A binder for this site on the PRD domain of the Escherichia coli cryptic beta-glucoside bgl operon antiterminator faces a mixed surface. Its helices display leucine, isoleucine and phenylalanine beside charged and polar side chains, so the problem is to cover the greasy groups without burying their neighbours unpaired.

The target sequence: DVAGVTQLMREMLQLIKFQFSLNYQEESLSYQRLVTHLKFLSWRILEHASINDSDESLQQAVKQNYPQAWQCAERIAIFIGLQYQRKISPAEIMFLAINIERVRKEH

The binder is a nanobody of 117 residues, starting as: QLQLVESGGGLVQAGGSMRLSCAASGFSKNYIIGWHRQAPGKQRELVAKILRSFTGYDDSVKGRFTISRDNTKNTVYLQMNSLKVEDTAVYYCAAERFVGSKWRDYWGQGTQVTVSS

Modelled complex:
């Protein structure tokens, strides 16, 4: 459902922008990577698919090094759970946090 | 029509209260709406923001200001309590909208808030 993917992408972009009071640099590579990641994450959410958890030590390193981006990713996970009744894995949270951190650091 | 129209500003004594209103025609709860302020000689700063049920506040106003939304009237409010002289500024309502593939900012005209000691 293309309309559903677009809506969920927009909602996640809005949450990130809200969390950090960001003005996205829409021509930047980091923003384009974030948008692409959110598109595929939205497809996985709507299709009830997930990336398998595989490396807890990497997840913990990302959480420790990027705590603000991690907290934002957790807020997105809570939103997805409430609005779409879907859990996202810690691996999804980790990759989301990495992409959020790249955009956050540029602002 | 997409419009932001502020009202409710004026003169108030320190310690007093005031409520600002932002008529946000065309902006639903799925848009980020915020109150900003600009004091003389200072840069415009975010005061409070709302998206759906999420709110955020500048540290200088936490516990004193409350942002809220009436979706049936498309109106966003800023309840300002325990006002200080330092809160004197022009207050602006702003909205952020994702249109096509780009983010757009919309601003109201501003309303003056003056807090006298």
């Amino acid at each position: 459902d293309v309309a559903g993917v677009t809506q969920l992408m927009r909602e996640m972009l809005q949450l990130i922008k809200f969390q950090f009071s960001l003005n996205y640099q829409e021509e930047s590579l980091s923003y384009q990577r974030l948008v692409t990641h959110l598109k595929f994450l939205s497809w996985r959410i709507l299709e009830h698919a997930s990336i398998n958890d595989s490396d807890e030590s990497l997840q913990q390193a990302v959480k420790q090094n990027y705590p603000q981006a991690w907290q934002c990713a957790e807020r997105i996970a809570i939103f997805i759970g409430l609005q779409y009744q879907r859990k996202i894995s810690p691996a999804e949270i980790m990759f989301l946090a990495i992409n959020i951190e790249r955009v956050r650091k540029e602002h | 029509q997409l419009q932001l129209v502020e009202s409710g500003g004026g003169l108030v004594q320190a310690g007093g209260s005031m409520r600002l209103s932002c008529a946000a025609s065309g902006f639903s709860k799925n848009y980020i709406i915020g109150w900003h302020r600009q004091a003389p000689g200072k840069q415009r700063e975010l005061v409070a923001k709302i998206l759906r049920s999420f709110t955020g506040y500048d540290d200088s106003v936490k516990g004193r200001f409350t942002i809220s939304r009436d979706n049936t009237k498309n109106t966003v409010y800023l309840q300002m309590n325990s006002l200080k002289v330092e809160d004197t500024a022009v207050y602006y309502c702003a909205a952020e909208r994702f249109v096509g593939s780009k983010w757009r900012d919309y601003w109201g005209q501003g309303t003056q808030v003056t807090v006298s000691s």

Every structure and outcome here is computed, not measured, with effects on binding read from modelled complexes and how their interfaces score. Numbering runs sequentially along each chain rather than by an antibody scheme. Each candidate is made from, and compared with, the best design so far, called the parent sequence.

## Candidate 1: methionine at 52

Changing the binder's arginine 52 to methionine, in the CDR2 loop, leaves predicted binding about the same. Arg52 forms a salt bridge with target Glu11 and rests against target Phe79; methionine touches both but cannot pair charges. The salt bridge may be dispensable, or its loss may be offset by a new backbone hydrogen bond from binder Phe98 to target Arg10. The parent sequence stays.

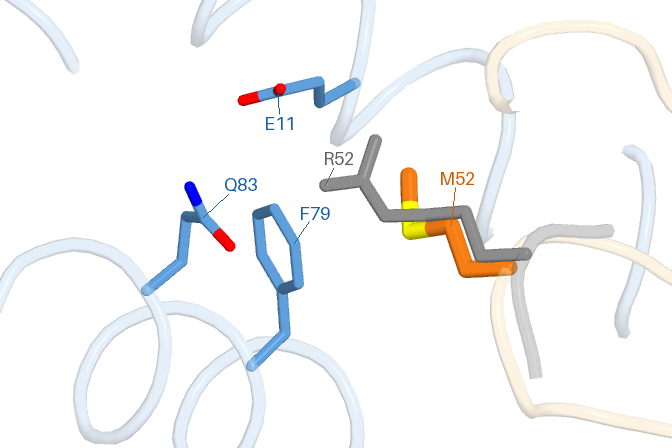
Arginine 52 to methionine, with the old side chain gray, the new one orange, and target Glu11, Phe79 and Gln83 blue. Each close-up shows one of several predicted models, with close polar atoms joined by dashes; the discussion ignores those that don't recur across predictions.

## Candidate 2: a change in each loop

With isoleucine 32 to asparagine, lysine 49 to methionine and lysine 102 to glutamate, the candidate scores far below the parent sequence and is dropped. Ile32 had covered target Gln14, Lys17 and Phe18. Lys49 had lain against Phe18, hydrogen bonding to its backbone and to target Ser21, while Lys102 only grazed target Glu26. Asparagine is less greasy than isoleucine and methionine lacks lysine's amine, but no reliable complex emerges to show which loss matters.

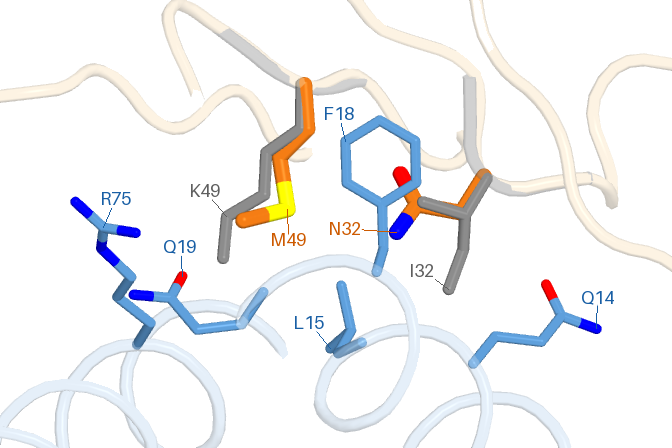
Isoleucine 32 to asparagine and lysine 49 to methionine, with the old binder overlaid on the new pose near target Gln14, Phe18 and Arg75.

## Candidate 3: asparagine at 56

The variant with glycine 56 to asparagine is predicted to bind more tightly and becomes the parent sequence. Glycine hardly reaches target Phe18. Asparagine lies against it and hydrogen bonds to target Arg75 and the backbone of Gln19, apparently outweighing a lost backbone hydrogen bond between binder Trp103 and target Glu26.

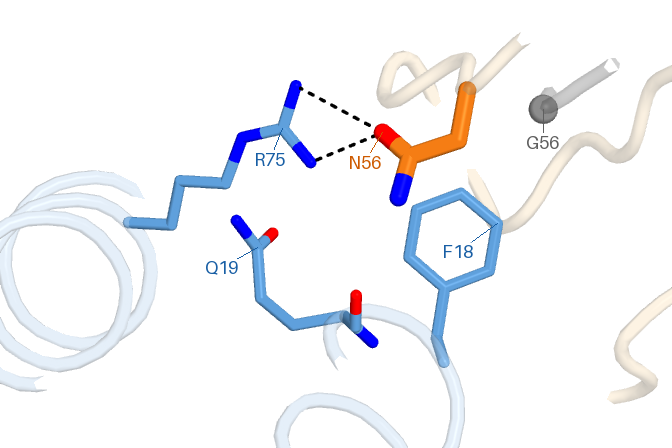
Glycine 56 to asparagine, beside target Phe18, Gln19 and Arg75.

## Candidate 4: positions 30, 52, 98 and 101

Together, asparagine 30 to glycine, arginine 52 to tyrosine, phenylalanine 98 to leucine and serine 101 to asparagine score slightly above the parent sequence, and all are kept. Tyr52 gives up the Glu11 salt bridge to lie on target Leu15 and Phe79, plausible partners for a ring. The other three keep their respective contacts with target Gln14, Arg10 and, faintly, Glu26. Binder Asn56 loses both hydrogen bonds, which may limit the gain.

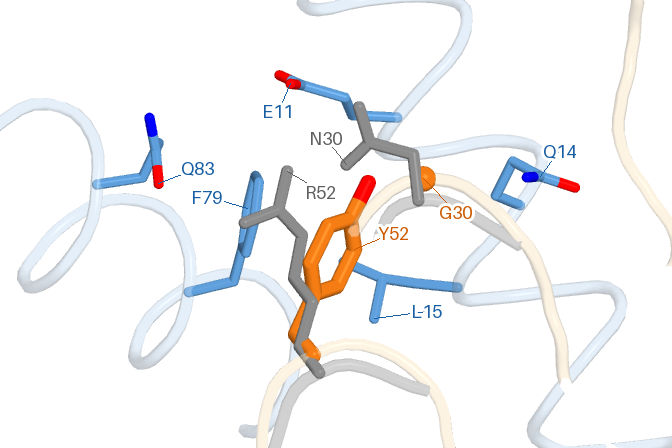
Arginine 52 to tyrosine and asparagine 30 to glycine, with target Glu11, Gln14, Leu15 and Phe79.

## Candidate 5: positions 33, 56 and 97

Isoleucine 33 to valine, asparagine 56 to glycine and arginine 97 to lysine give tighter predicted binding and carry forward. Before and after, position 33 has no steady target contact, while 56 and 97 merely brush target Phe18 and Gln14. Binder Leu98 gains a backbone hydrogen bond to Gln14, but the changed residues' own contacts do not explain the result.

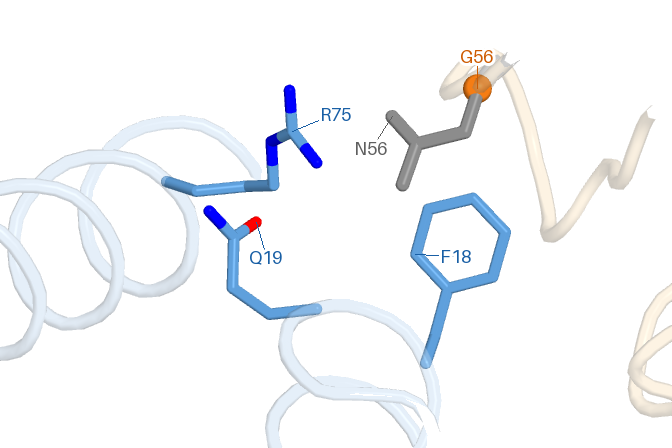
Asparagine 56 to glycine, near target Phe18, Gln19 and Arg75.

## Candidate 6: valine at 53

Changing serine 53 to valine lifts the score above the parent sequence, so valine stays. Serine has no lasting contact, whereas valine just reaches target Leu82. A nonpolar side chain suits that neighbour, although so light a touch may be only part of the reason.

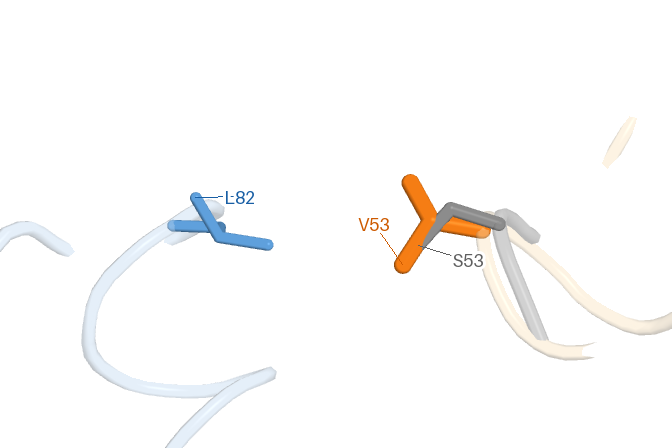
Serine 53 to valine, next to target Leu82.

## Candidate 7: positions 49, 54, 96 and 103

This candidate combines lysine 49 to glutamine, phenylalanine 54 to valine, glutamate 96 to tryptophan and tryptophan 103 to serine, and is predicted to bind far more weakly. In the parent sequence, Lys49 holds target Phe18 and Ser21, and Phe54 nestles among target Leu15, Phe18, Arg75, Ile78 and Phe79. Glu96 pairs with target Lys17, and Trp103 covers target Leu13, Gln14, Lys17 and Tyr24.

The altered nanobody docks differently, against target residues including Arg33, Phe95 and Arg102. Removing two large rings and two charged partners probably leaves too little to hold the original site. None of the changes is kept.

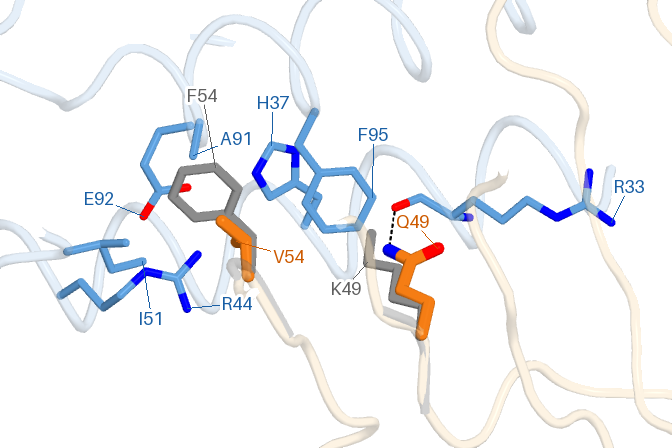
Phenylalanine 54 to valine and lysine 49 to glutamine, with the old binder overlaid on the new pose near target Arg33, Ile51, Ala91 and Phe95.

## Candidate 8: positions 30, 32, 52 and 98

Glycine 30 to asparagine, isoleucine 32 to valine, tyrosine 52 to arginine and leucine 98 to isoleucine score far below the parent sequence and are discarded. The old residues touched target Arg10, Leu13, Gln14, Leu15, Lys17, Phe18 and Phe79; the new binder cannot be placed with confidence. Because Asn30 and Arg52 were tolerated earlier, suspicion falls on the shape changes at 32 and 98, though neither is isolated.

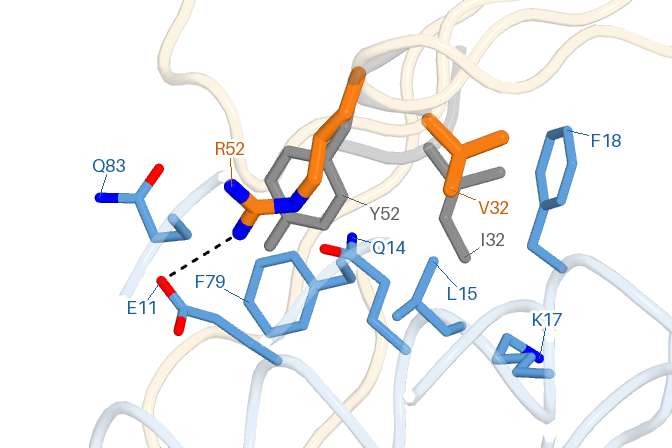
Tyrosine 52 to arginine and isoleucine 32 to valine, with target Gln14, Leu15, Lys17, Phe18 and Phe79.

## Candidate 9: positions 32, 49 and 103

With isoleucine 32 to tyrosine, lysine 49 to valine and tryptophan 103 to arginine, predicted binding is much weaker, and the parent sequence stands. No dependable binding geometry remains. Tyrosine may crowd the spot Ile32 fills against target Phe18, valine cannot make Lys49's hydrogen bonds, and arginine would bring positive charge to where tryptophan lay against target Lys17.

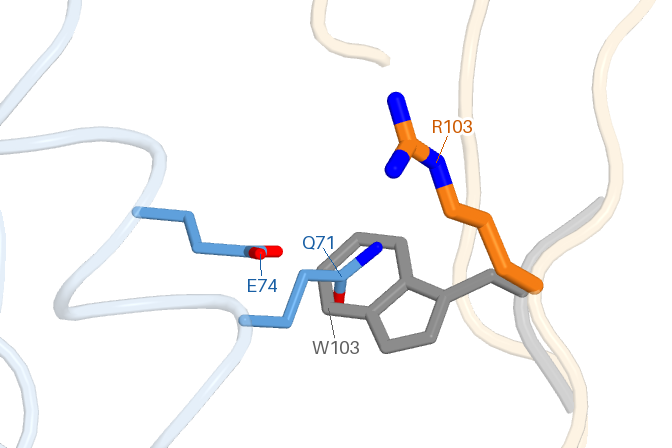
Tryptophan 103 to arginine, with the old binder overlaid on the new pose near target Gln71 and Glu74.

## Candidate 10: isoleucine at 33

On its own, valine 33 to isoleucine scores below the parent sequence, so valine remains. Neither residue steadily touches the target, yet contacts shift: binder Ile32 leaves target Lys17 and binder Phe54 leaves target Phe79, while binder Glu96 and Lys97 gain contacts. The extra carbon may act indirectly through the nanobody's own packing, and Val33 may therefore have helped candidate 5.

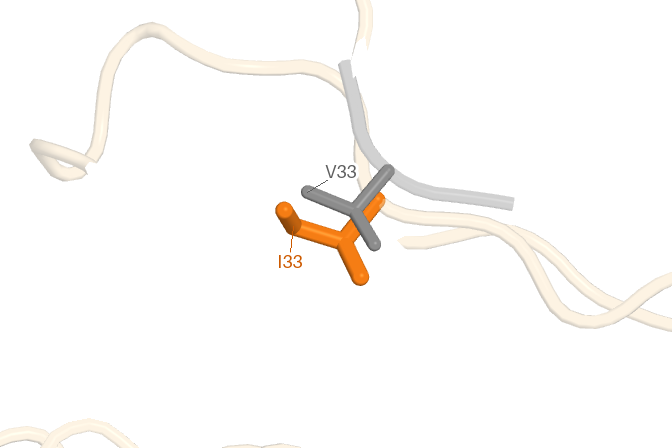
Valine 33 to isoleucine, with no target residue near enough to draw.

## Candidate 11: positions 50, 52 and 100

A binder carrying isoleucine 50 to leucine, tyrosine 52 to valine and glycine 100 to glutamate is predicted to bind far more weakly and is set aside. Position 50 still skims target Phe18. The shorter Val52 keeps target Phe79 but loses Leu15, and Glu100 lacks glycine's backbone hydrogen bond to target Arg10. Reduced nonpolar coverage and a less flexible CDR3 could both contribute.

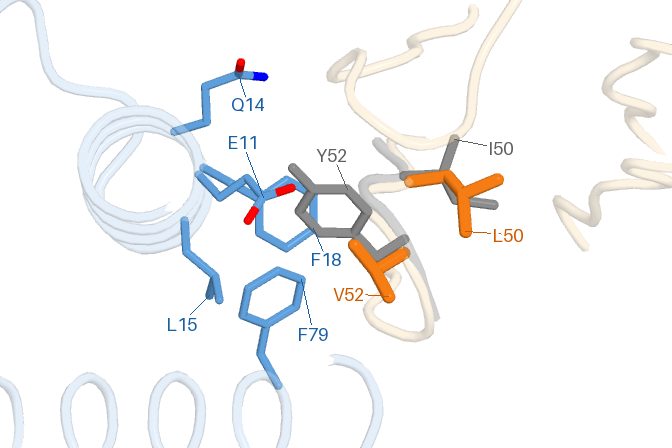
Tyrosine 52 to valine and isoleucine 50 to leucine, near target Leu15, Phe18 and Phe79.

## Candidate 12: phenylalanine at 52

Tyrosine 52 to phenylalanine probably weakens predicted binding and is not adopted. The ring still meets target Leu15 and Phe79 and now touches Glu11, but binder Ile32 slips from target Gln14 and binder Phe54 from Phe79. Tyrosine's hydroxyl may suit the polar border of this patch.

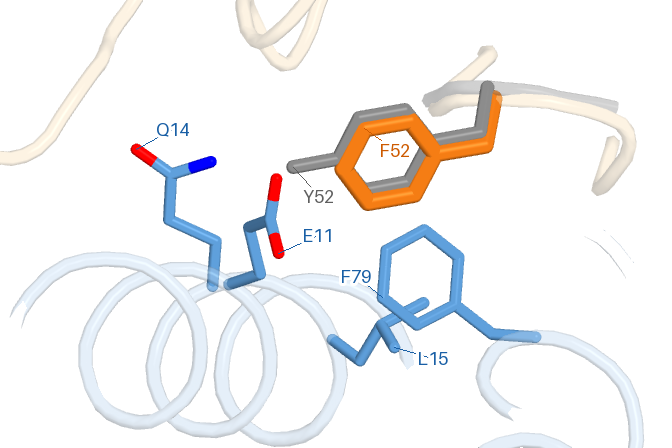
Tyrosine 52 to phenylalanine, among target Glu11, Gln14, Leu15 and Phe79.

## Candidate 13: positions 29, 31 and 56

Lysine 29 to serine, tyrosine 31 to aspartate and glycine 56 to asparagine score above the parent sequence, and all three carry forward. Neither CDR1 position has a steady target contact, before or after. Asn56 again settles against target Phe18 and hydrogen bonds to Arg75, which also gains a backbone hydrogen bond from binder Thr55. The echo of candidate 3 suggests a role for Asn56, though the CDR1 changes could matter too.

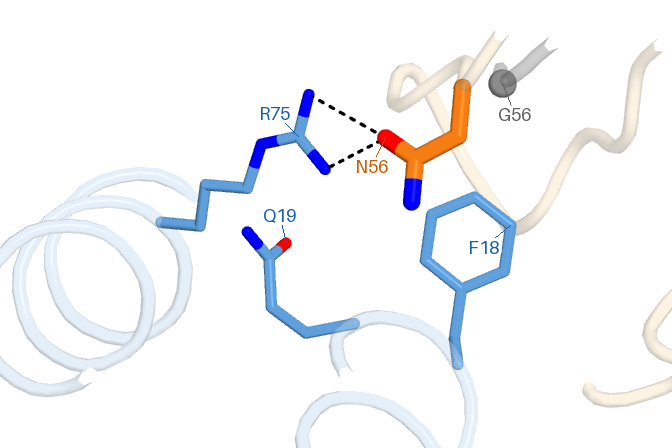
Glycine 56 to asparagine, with target Phe18, Gln19 and Arg75.

## Candidate 14: three acidic residues

Asparagine 56 to glutamate, valine 99 to glutamate and asparagine 101 to aspartate score about level with the parent sequence, which is retained. Glu56 stays on target Phe18 and forms a salt bridge with Arg75, but binder Thr55 loses its bond to that arginine, perhaps an even trade. Position 99 still lacks a steady contact, and 101 remains peripheral.

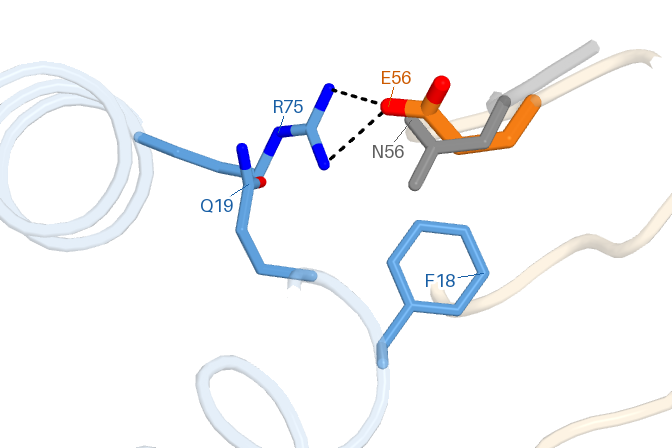
Asparagine 56 to glutamate, beside target Phe18, Gln19 and Arg75.

## Candidate 15: replacing three valines

After valine 33 to isoleucine, valine 53 to threonine and valine 99 to glutamate, the nanobody is predicted to bind more weakly, and the changes are dropped. Val53 by now sits against target Leu82, which the more polar threonine only grazes. Positions 33 and 99 make no steady contact, but Ile33 already scored lower alone, so threonine cannot be singled out.

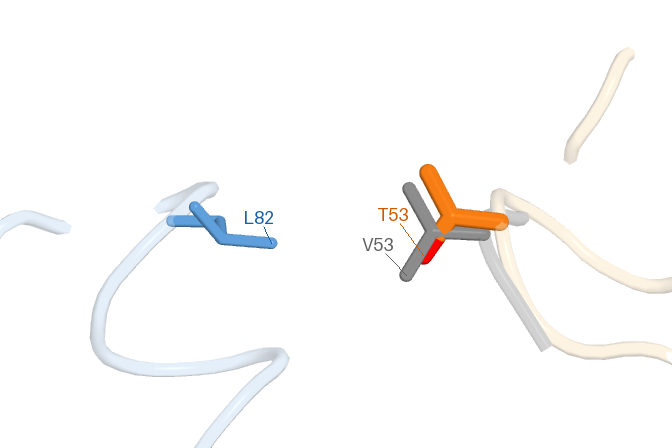
Valine 53 to threonine, next to target Leu82.

## What this target wants

The best design is candidate 13, which has a confidently modelled interface and is predicted to bind far more tightly than the start: QLQLVESGGGLVQAGGSMRLSCAASGFSSGDIVGWHRQAPGKQRELVAKILYVFTNYDDSVKGRFTISRDNTKNTVYLQMNSLKVEDTAVYYCAAEKLVGNKWRDYWGQGTQVTVSS

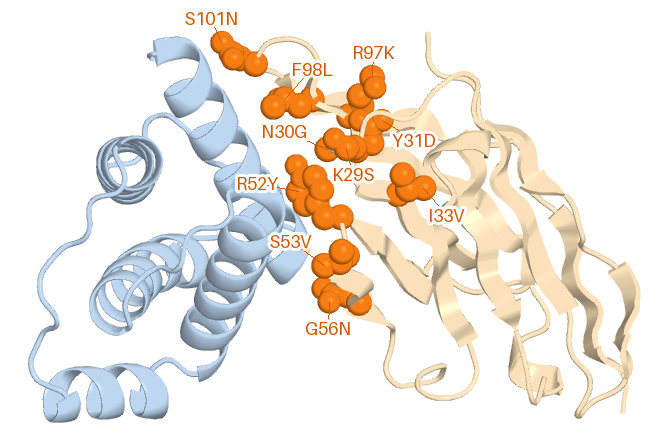
The whole final complex, with the target pale blue, the binder pale orange and side chains that differ from the start as orange spheres.

The predictions favor a largely nonpolar CDR2 over target Leu15, Phe18, Ile78, Phe79 and Leu82: leucine at binder position 51, tyrosine at 52, valine at 53 and phenylalanine at 54. Around it they favor polar partners, with binder Lys49 bonding to target Ser21 and the Phe18 backbone, Asn56 (or perhaps glutamate) meeting target Arg75, and Glu96 pairing with target Lys17. Binder Ile32 and Trp103 add nonpolar bulk against that lysine, and Leu98 rests on target Arg10. At 33, valine is preferred to isoleucine despite making no steady contact.

Extra salt bridges bring no clear predicted benefit. The main thing to avoid is replacing several established contacts at once: every candidate that alters Ile32, Lys49 or Trp103 scores far lower, although none of these positions is tested alone.